# Shaping a minibinder for a HIT domain-containing protein

Target, a HIT domain-containing protein from Alteromonadaceae: MSFCLDQRLQNDTIFLTDFSLCRLLLMNDKQYPWLILVPRVANLTEMHQLDLHQVTLYNQESMAVSQFLVDCYAPETLNIAALGNIVRQLHVHHIARFTSDKAWPKPIWGLYESQPYSDREVSEIRQQCLANESIKQLLVAPK

Starting binder, 84 residues: NFDEEFEKIVEKLFKAFTEEEEDNKKAFEELKEAAGELYQSLFQGIAEAYVNEAKKKGKEPSKEDFREYLKNFLEEYKEALESR

The two are predicted to dock like this:
């Protein structure tokens, strides 16, 4: 069975790019700089189900996404979490947090209605992401 | 050459994402042969994004709009690769 992104994730996020293992998504809520990595592995629900090679790729990709968030937003801290209670497909949130953000110091889930990005804002974020030094080293090159 | 390969990719992706799931799988295997396995997943993600955005806006997916969407993404992607 091939990889298929969960419909709820598809509905709530915006595609940015794929790395070797993970799909990189932007949560469509501009209140927080909020990225999601989804390993493109069929029937995957938990991190321990990845083999060693896959975990190595995941870590490289997660580190690049984390560095991108630091480079672009200079956050107070990152929140990184996998929450499988509703969407069972493994997806790992990477969120830049600020002492001034609306939810500080609470986790961001369940507090406020999302505020979607405009098309222009999405385009600018994708451009920044693809041009980031850490991200672009992991982009798949054509043969 | 590139223009010809680009047109083939546009046609296969548009067909894959506006037709049934079974045709979808076949189109992806063909893209894998044409563009390489890792690049195929990138095109899948772009095509899914386009179709979902069009549907959210109540707009019928069109090949011309998809072509422009894909072209813009690939230009940014190529720039990123060339600058590393």
């Amino acid at each position: 069975m091939s990889f298929c992104l969960d419909q709820r994730l598809q509905n709530d996020t915006i595609f940015l790019t794929d790395f070797s293992l993970c799909r990189l998504l932007l949560m469509n809520d501009k209140q927080y700089p909020w990225l999601i990595l989804v390993p493109r592995v069929a029937n995957l629900t938990e991190m321990h189900q990845l083999d060693l090679h896959q975990v190595t790729l995941y870590n490289q990709e997660s580190m690049a996404v984390s560095q991108f968030l630091v480079d672009c937003y200079a956050p107070e801290t990152l929140n990184i979490a996998a929450l499988g209670n509703i969407v069972r497909q493994l997806h790992v949130h990477h969120i830049a947090r600020f002492t001034s953000d609306k939810a500080w110091p609470k986790p961001i889930w369940g507090l406020y209605e999302s505020q979607p990005y405009s098309d222009r804002e999405v385009s600018e974020i994708r451009q920044q992401c693809l041009a980031n030094e850490s991200i672009k080293q992991l982009l798949v090159a054509p043969k | 050459n590139f223009d010809e390969e680009f047109e083939k990719i546009v046609e296969k992706l548009f067909k894959a994402f506006t037709e049934e799931e079974e045709d979808n799988k076949k189109a992806f295997e063909e893209l894998k042969e044409a563009a390489g396995e890792l690049y195929q997943s990138l095109f899948q993600g772009i095509a899914e994004a386009y179709v979902n955005e069009a549907k959210k806006k109540g707009k019928e997916p069109s090949k011309e709009d998809f072509r422009e969407y894909l072209k813009n993404f690939l230009e940014e992607y190529k720039e990123a690769l060339e600058s590393r």

The binder initially meets the target mainly through its third and fourth helices. Helix 3 lies over target F15, near polar Q10, N11, D18 and R23, while helix 4 and the final residue follow target R126, L130 and the stretch from K136 to A141.

All structures and outcomes here are computed predictions, and none has been confirmed by experiment. Each candidate mutates the baseline, meaning the best binder so far. Residues belong to the binder unless marked as the target's.

## Y39D+A49K

Q: How does Y39D+A49K bind compared with the baseline?

A: It is predicted to bind far more weakly and is dropped. In helix 3, Y39 rests on target P142 and A49 on target F15. Placing charges against these nonpolar residues may be costly, but the candidate has no reliable pose to show which mutation matters.

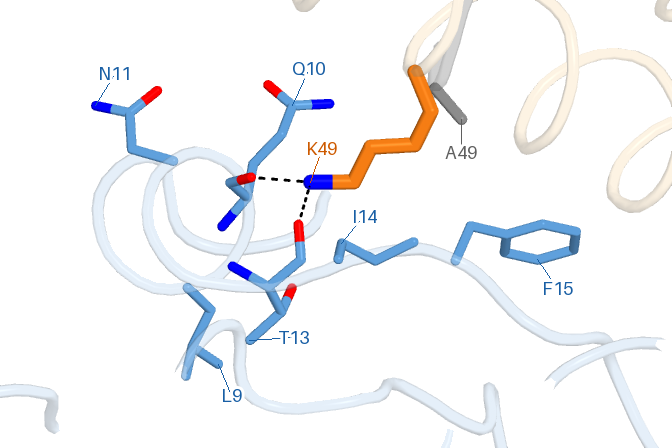
A49K near target Q10, N11 and F15, with the old side chain gray, the new one orange and target residues blue. Dashes in these pictures mark polar contacts in a single prediction; the description keeps to bonds found in a majority of the models.

## Y39I+Y77W

Q: How does Y39I+Y77W fare against the target?

A: Far worse in the prediction, so the baseline stays. Y77, in helix 4, packs against target L139 and V140 and hydrogen bonds to the V140 backbone. Tryptophan is bulkier and lacks the hydroxyl, so it may fit poorly. However, Y39's ring is also gone, and the pose is too uncertain to separate the effects.

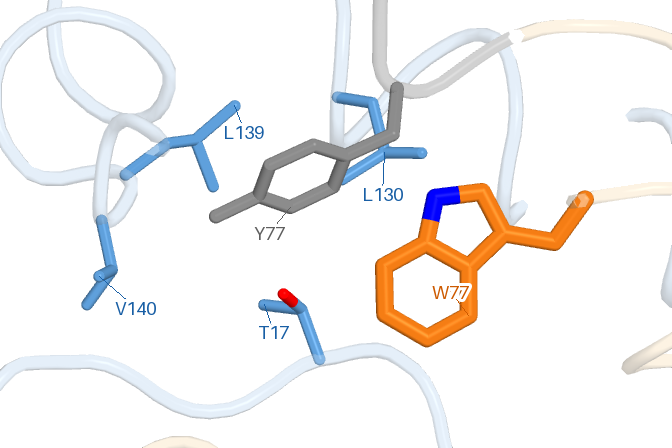
Y77W overlaid on the baseline pose, near target L130, L139 and V140.

## Y77E+L81V

Q: Does Y77E+L81V make a better or a worse binder?

A: A far worse one is predicted, and it is discarded. Glutamate replaces a ring with a charge beside target L139 and V140, while valine shortens the side chain that meets target A141. Either could weaken helix 4's hydrophobic face, though no dependable pose emerges.

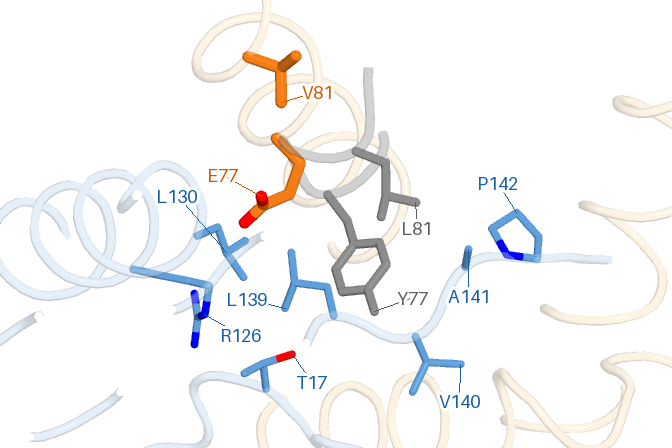
Y77E+L81V overlaid on the baseline pose, near target L139, V140 and A141.

## E76L

Q: Weaker or stronger with E76L?

A: Stronger, as modelled, and this becomes the baseline. E76 in helix 4 only brushes target S123, R126, Q127 and L130, whereas leucine packs against Q127. A nonpolar side chain probably suits this spot better than a charge with no steady partner.

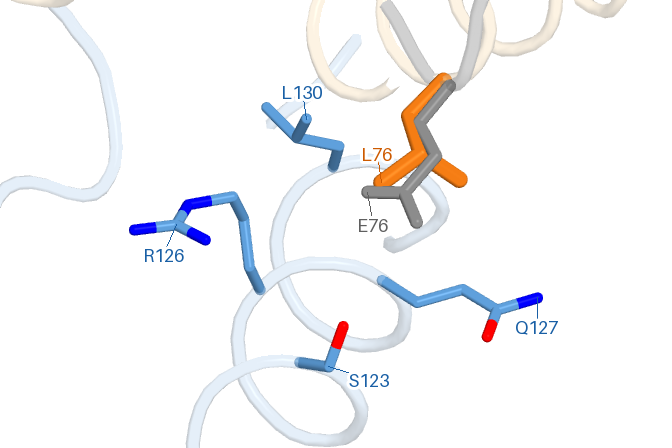
E76L beside target S123, R126, Q127 and L130.

## Y39S+A49G

Q: Is Y39S+A49G expected to increase affinity?

A: No, little change is expected, and it is not kept. The smaller residues only graze target P142 and F15, while F73 gains contact with target L16. The original packing at 39 and 49 therefore seems dispensable.

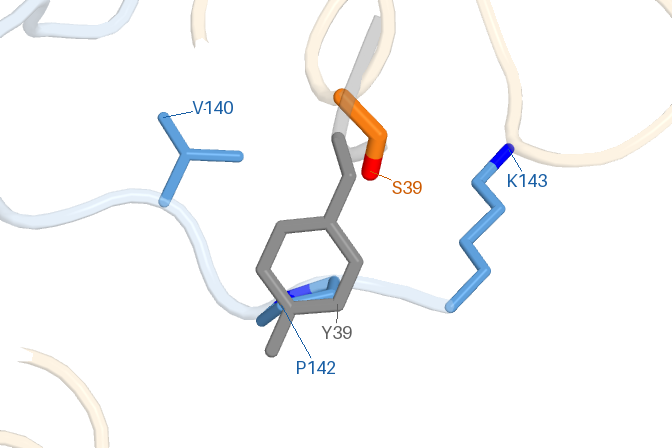
Y39S near target V140, P142 and K143.

## L38N

Q: What happens to binding with L38N?

A: Predicted binding improves, and N38 is carried forward. Like leucine, asparagine at this helix 3 position packs against target V140. Elsewhere, E48 gains a hydrogen bond to target Q10. A subtle shift of the helix may help, since the local contact does not explain the gain.

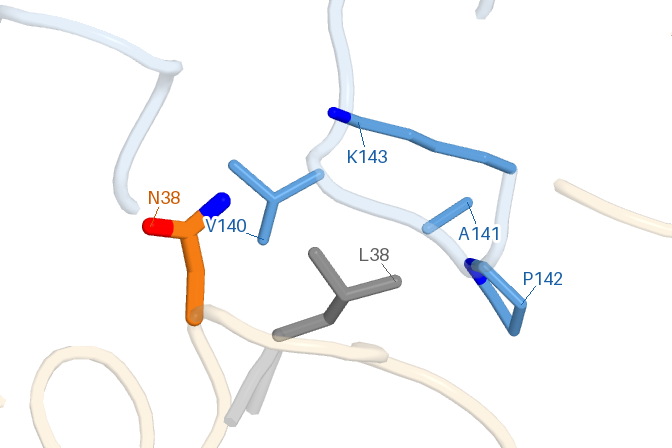
L38N near target V140, A141 and P142.

## A35Y

Q: How does A35Y bind relative to the baseline?

A: About as tightly in the model, so the baseline stands. A35 in helix 2 skims target V140, A141 and P142, and tyrosine finds no lasting contact. Y39 picks up packing on target V140 and A141, without apparent benefit.

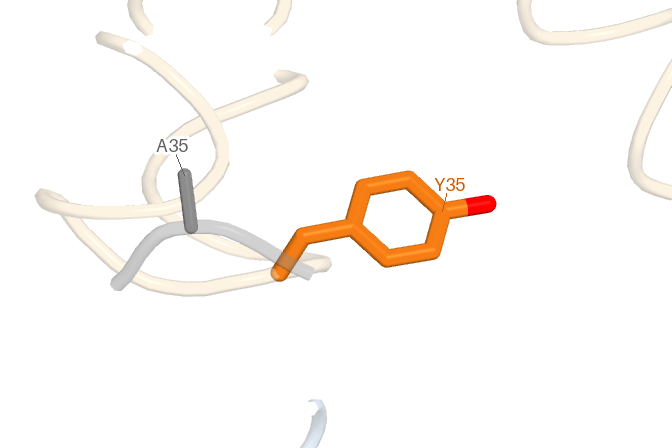
A35Y with the old binder overlaid on the new pose and no target residue close enough to draw.

## R84Y

Q: How does R84Y fare?

A: Worse, by prediction, and it is set aside. The terminal R84 hydrogen bonds to the backbone of target K136, Q137 and L139. Tyrosine packs on target Q137 and V140 but makes none of those bonds, and Y77 loses its own backbone bond. Arginine's reach and multiple donors seem more valuable here than a ring.

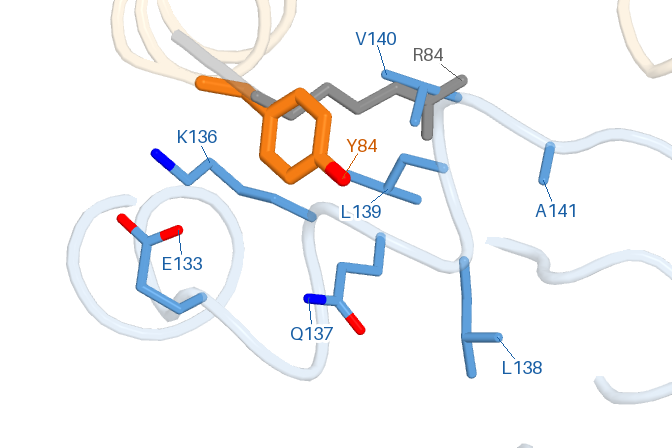
R84Y beside target K136, Q137, L139 and V140.

## S41E+L42M+R84W

Q: Is S41E+L42M+R84W a better or a worse binder?

A: A worse one in the model, so it is dropped. In helix 3, S41 hydrogen bonds to target D18, R40 and R23, but glutamate scarcely reaches D18 and R40. Methionine loses L42's packing on target F15. Tryptophan still lies against target K136 and Q137, without arginine's hydrogen bonds. Any of these losses could contribute.

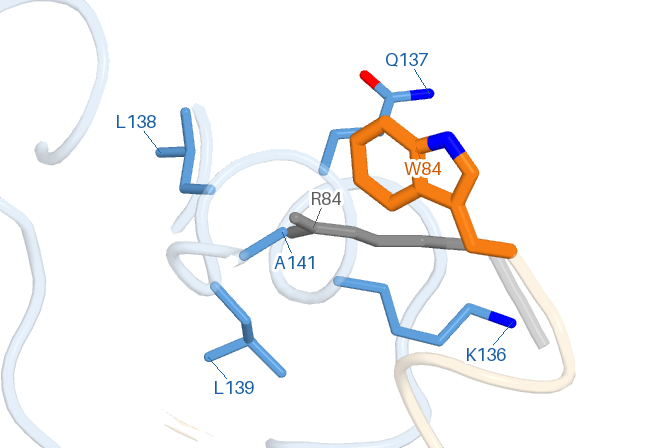
R84W beside target K136, Q137 and L139.

## N38I+A80V+L81V

Q: Weaker or stronger with N38I+A80V+L81V?

A: Much weaker, as computed, and nothing is kept. I38 still meets target V140, and V81 meets target L139 and A141. V80 extends alanine's contact with target L130 to A131 and K136, while N52 loses a hydrogen bond to target Q10. The contacts hardly explain so large a fall, though three beta-branched side chains could strain the helices.

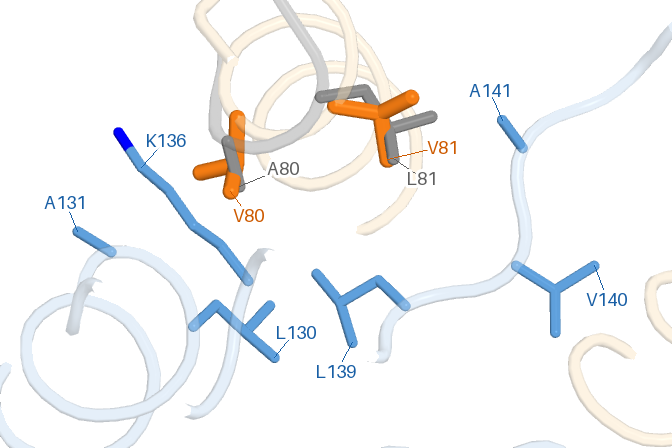
A80V+L81V near target L130, K136, L139 and A141.

## F28I+A35Y+Y39M

Q: Should F28I+A35Y+Y39M raise affinity?

A: Yes, an increase is expected, and all three enter the baseline. Position 28 in helix 2 has no steady target contact before or after, and Y35 only grazes target K143. Y39 has no stable contact in the outgoing baseline, whereas flexible M39 lies along target V140, A141 and P142. That hydrophobic fit is a plausible cause, but it is not tested alone.

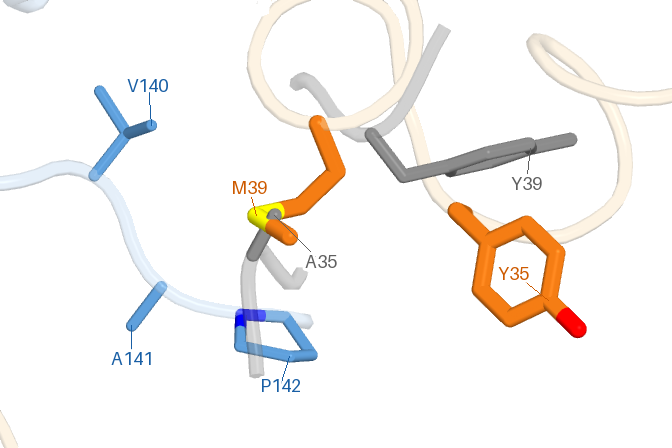
A35Y+Y39M near target V140, A141 and P142.

## A80S+R84I

Q: What does A80S+R84I do to binding?

A: Predicted binding weakens, so the baseline remains. Serine keeps the packing on target L130 and adds a hydrogen bond to its backbone. Isoleucine touches target K136 but cannot form R84's bonds to the K136 and L139 backbone. This echoes R84Y, although serine may share the blame.

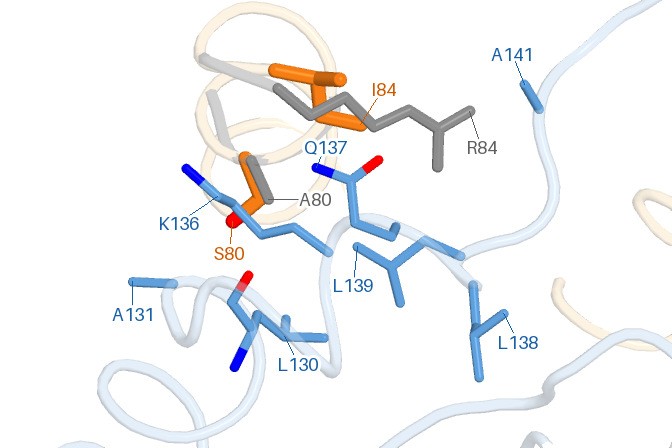
A80S+R84I near target L130, K136 and L139.

## L42S+I46V

Q: How does L42S+I46V bind compared with the baseline?

A: Far more weakly in the model, and it is discarded. Serine gives up L42's packing on target F15, and M39 loses contact with target V140. V46 packs on F15, which I46 only brushes in this baseline. Losing leucine's cover over that aromatic ring is the likelier cause.

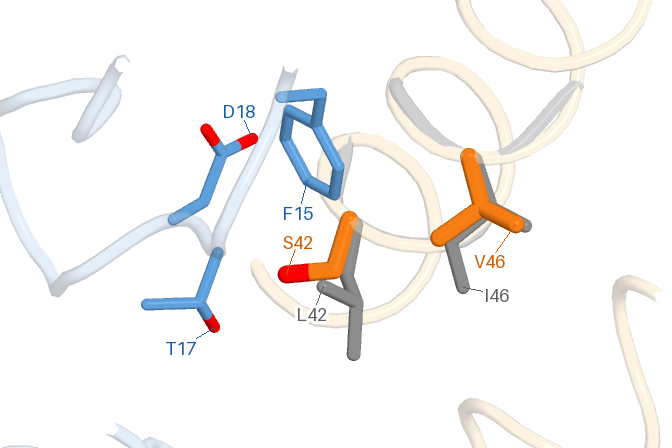
L42S+I46V near target F15, T17 and D18.

## G45W

Q: How does G45W fare against the target?

A: It is predicted to fare far worse and is not kept. G45 in helix 3 lightly touches target F15 and R23. Tryptophan packs against both and against target D18, but S41 loses its bonds to target D18 and R40, and E48 its salt bridge to R23. The added bulk appears to disrupt this polar network.

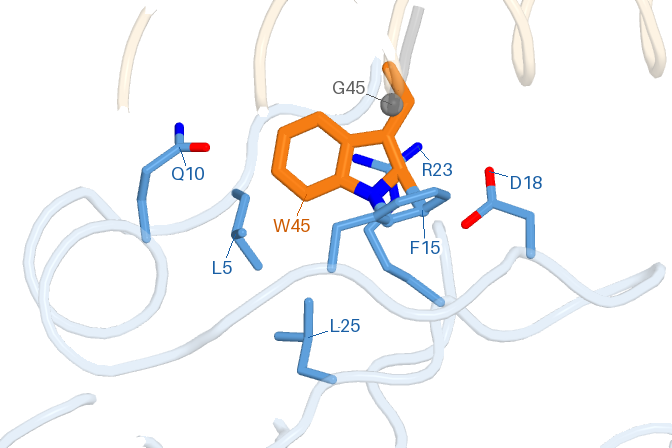
G45W among target F15, D18 and R23.

## A27V+N52V

Q: Does A27V+N52V give a better or a worse binder?

A: A better one is predicted, and it becomes the baseline. Position 27 in helix 2 makes no steady target contact either way. In helix 3, V52 keeps N52's packing on target Q10 but gives up the backbone hydrogen bond. Nonpolar contact may suffice there, or V27 may help the fold; the contacts do not settle it.

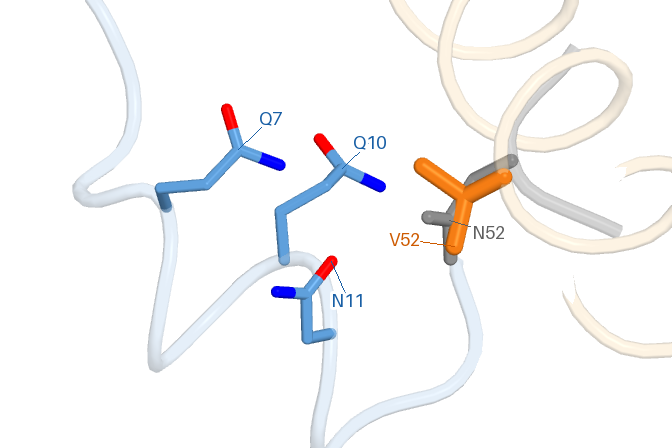
N52V beside target Q7, Q10 and N11.

## G45V+K57M+Y77H

Q: Weaker or stronger with G45V+K57M+Y77H?

A: Much weaker, by prediction, so it is dropped. V45 presses on target F15 and R23, and S41 loses its hydrogen bonds, much as with G45W. Methionine removes K57's salt bridge to target D119. Histidine retains Y77's contacts with target L139 and V140, including the hydrogen bond, but loses L130. Crowding at 45 is a likely contributor among several.

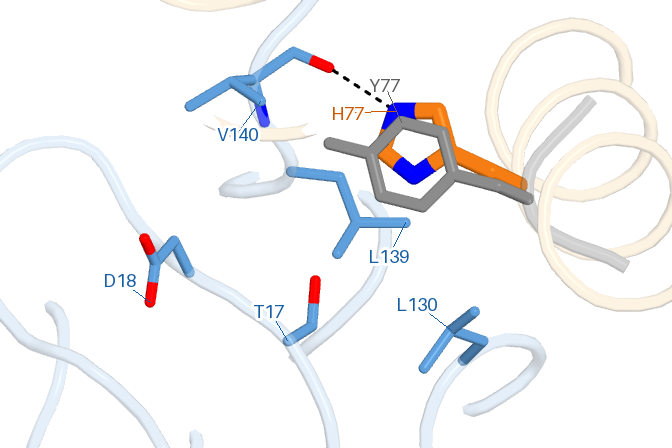
Y77H near target L130, L139 and V140.

## F73L

Q: Is F73L expected to increase affinity?

A: No, a large decrease is expected, and F73 stays. This helix 4 ring spans target F15, L16 and R126. Leucine keeps only R126, and Y77 loses contact with target L130. The smaller side chain apparently cannot fill the space.

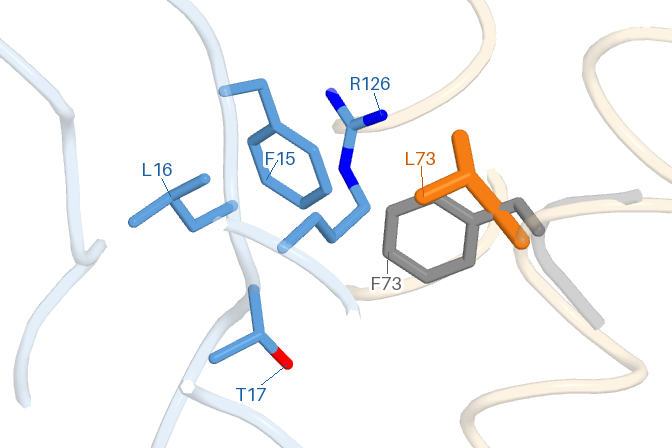
F73L near target F15, L16 and R126.

## What this target wants

The best design carries A27V+F28I+A35Y+L38N+Y39M+N52V+E76L. It is predicted to bind far better than the starting binder, with a confidently modelled interface.

Final binder: NFDEEFEKIVEKLFKAFTEEEEDNKKVIEELKEAYGENMQSLFQGIAEAYVVEAKKKGKEPSKEDFREYLKNFLELYKEALESR

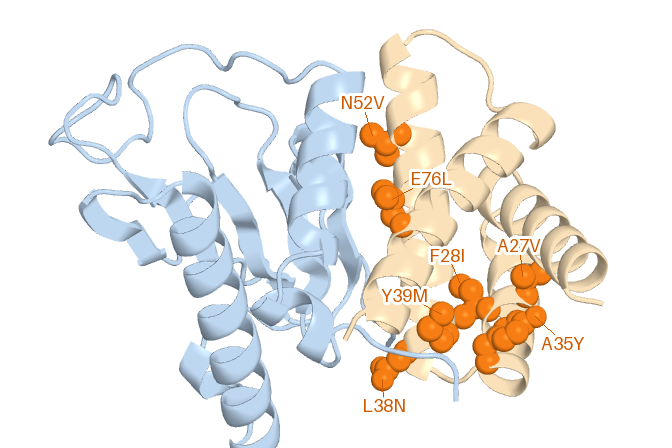
The final complex, with the target pale blue, the binder pale orange and side chains that differ from the start as orange spheres.

The predictions favor hydrophobic cover around target F15, with an aromatic F73 and probably leucine at 42. They favor glycine at 45, leaving room for S41 and E48 to bond with target D18, R40 and R23. Arginine suits position 84, where it donates hydrogen bonds to the target backbone. Leucine is preferred to glutamate at 76, and asparagine to leucine at 38.

M39 along target V140 to P142 and V52 against target Q10 are favored only as parts of combinations. Y77 and L81 look worth keeping against target L139 to A141, as does K57 opposite target D119, though none is mutated alone.

The predictions argue against bulk at 45, a smaller side chain at 73, aromatic or aliphatic replacements at 84 and, less certainly, charges at 39, 49 or 77. Extra packing is disfavored when it costs established hydrogen-bond networks.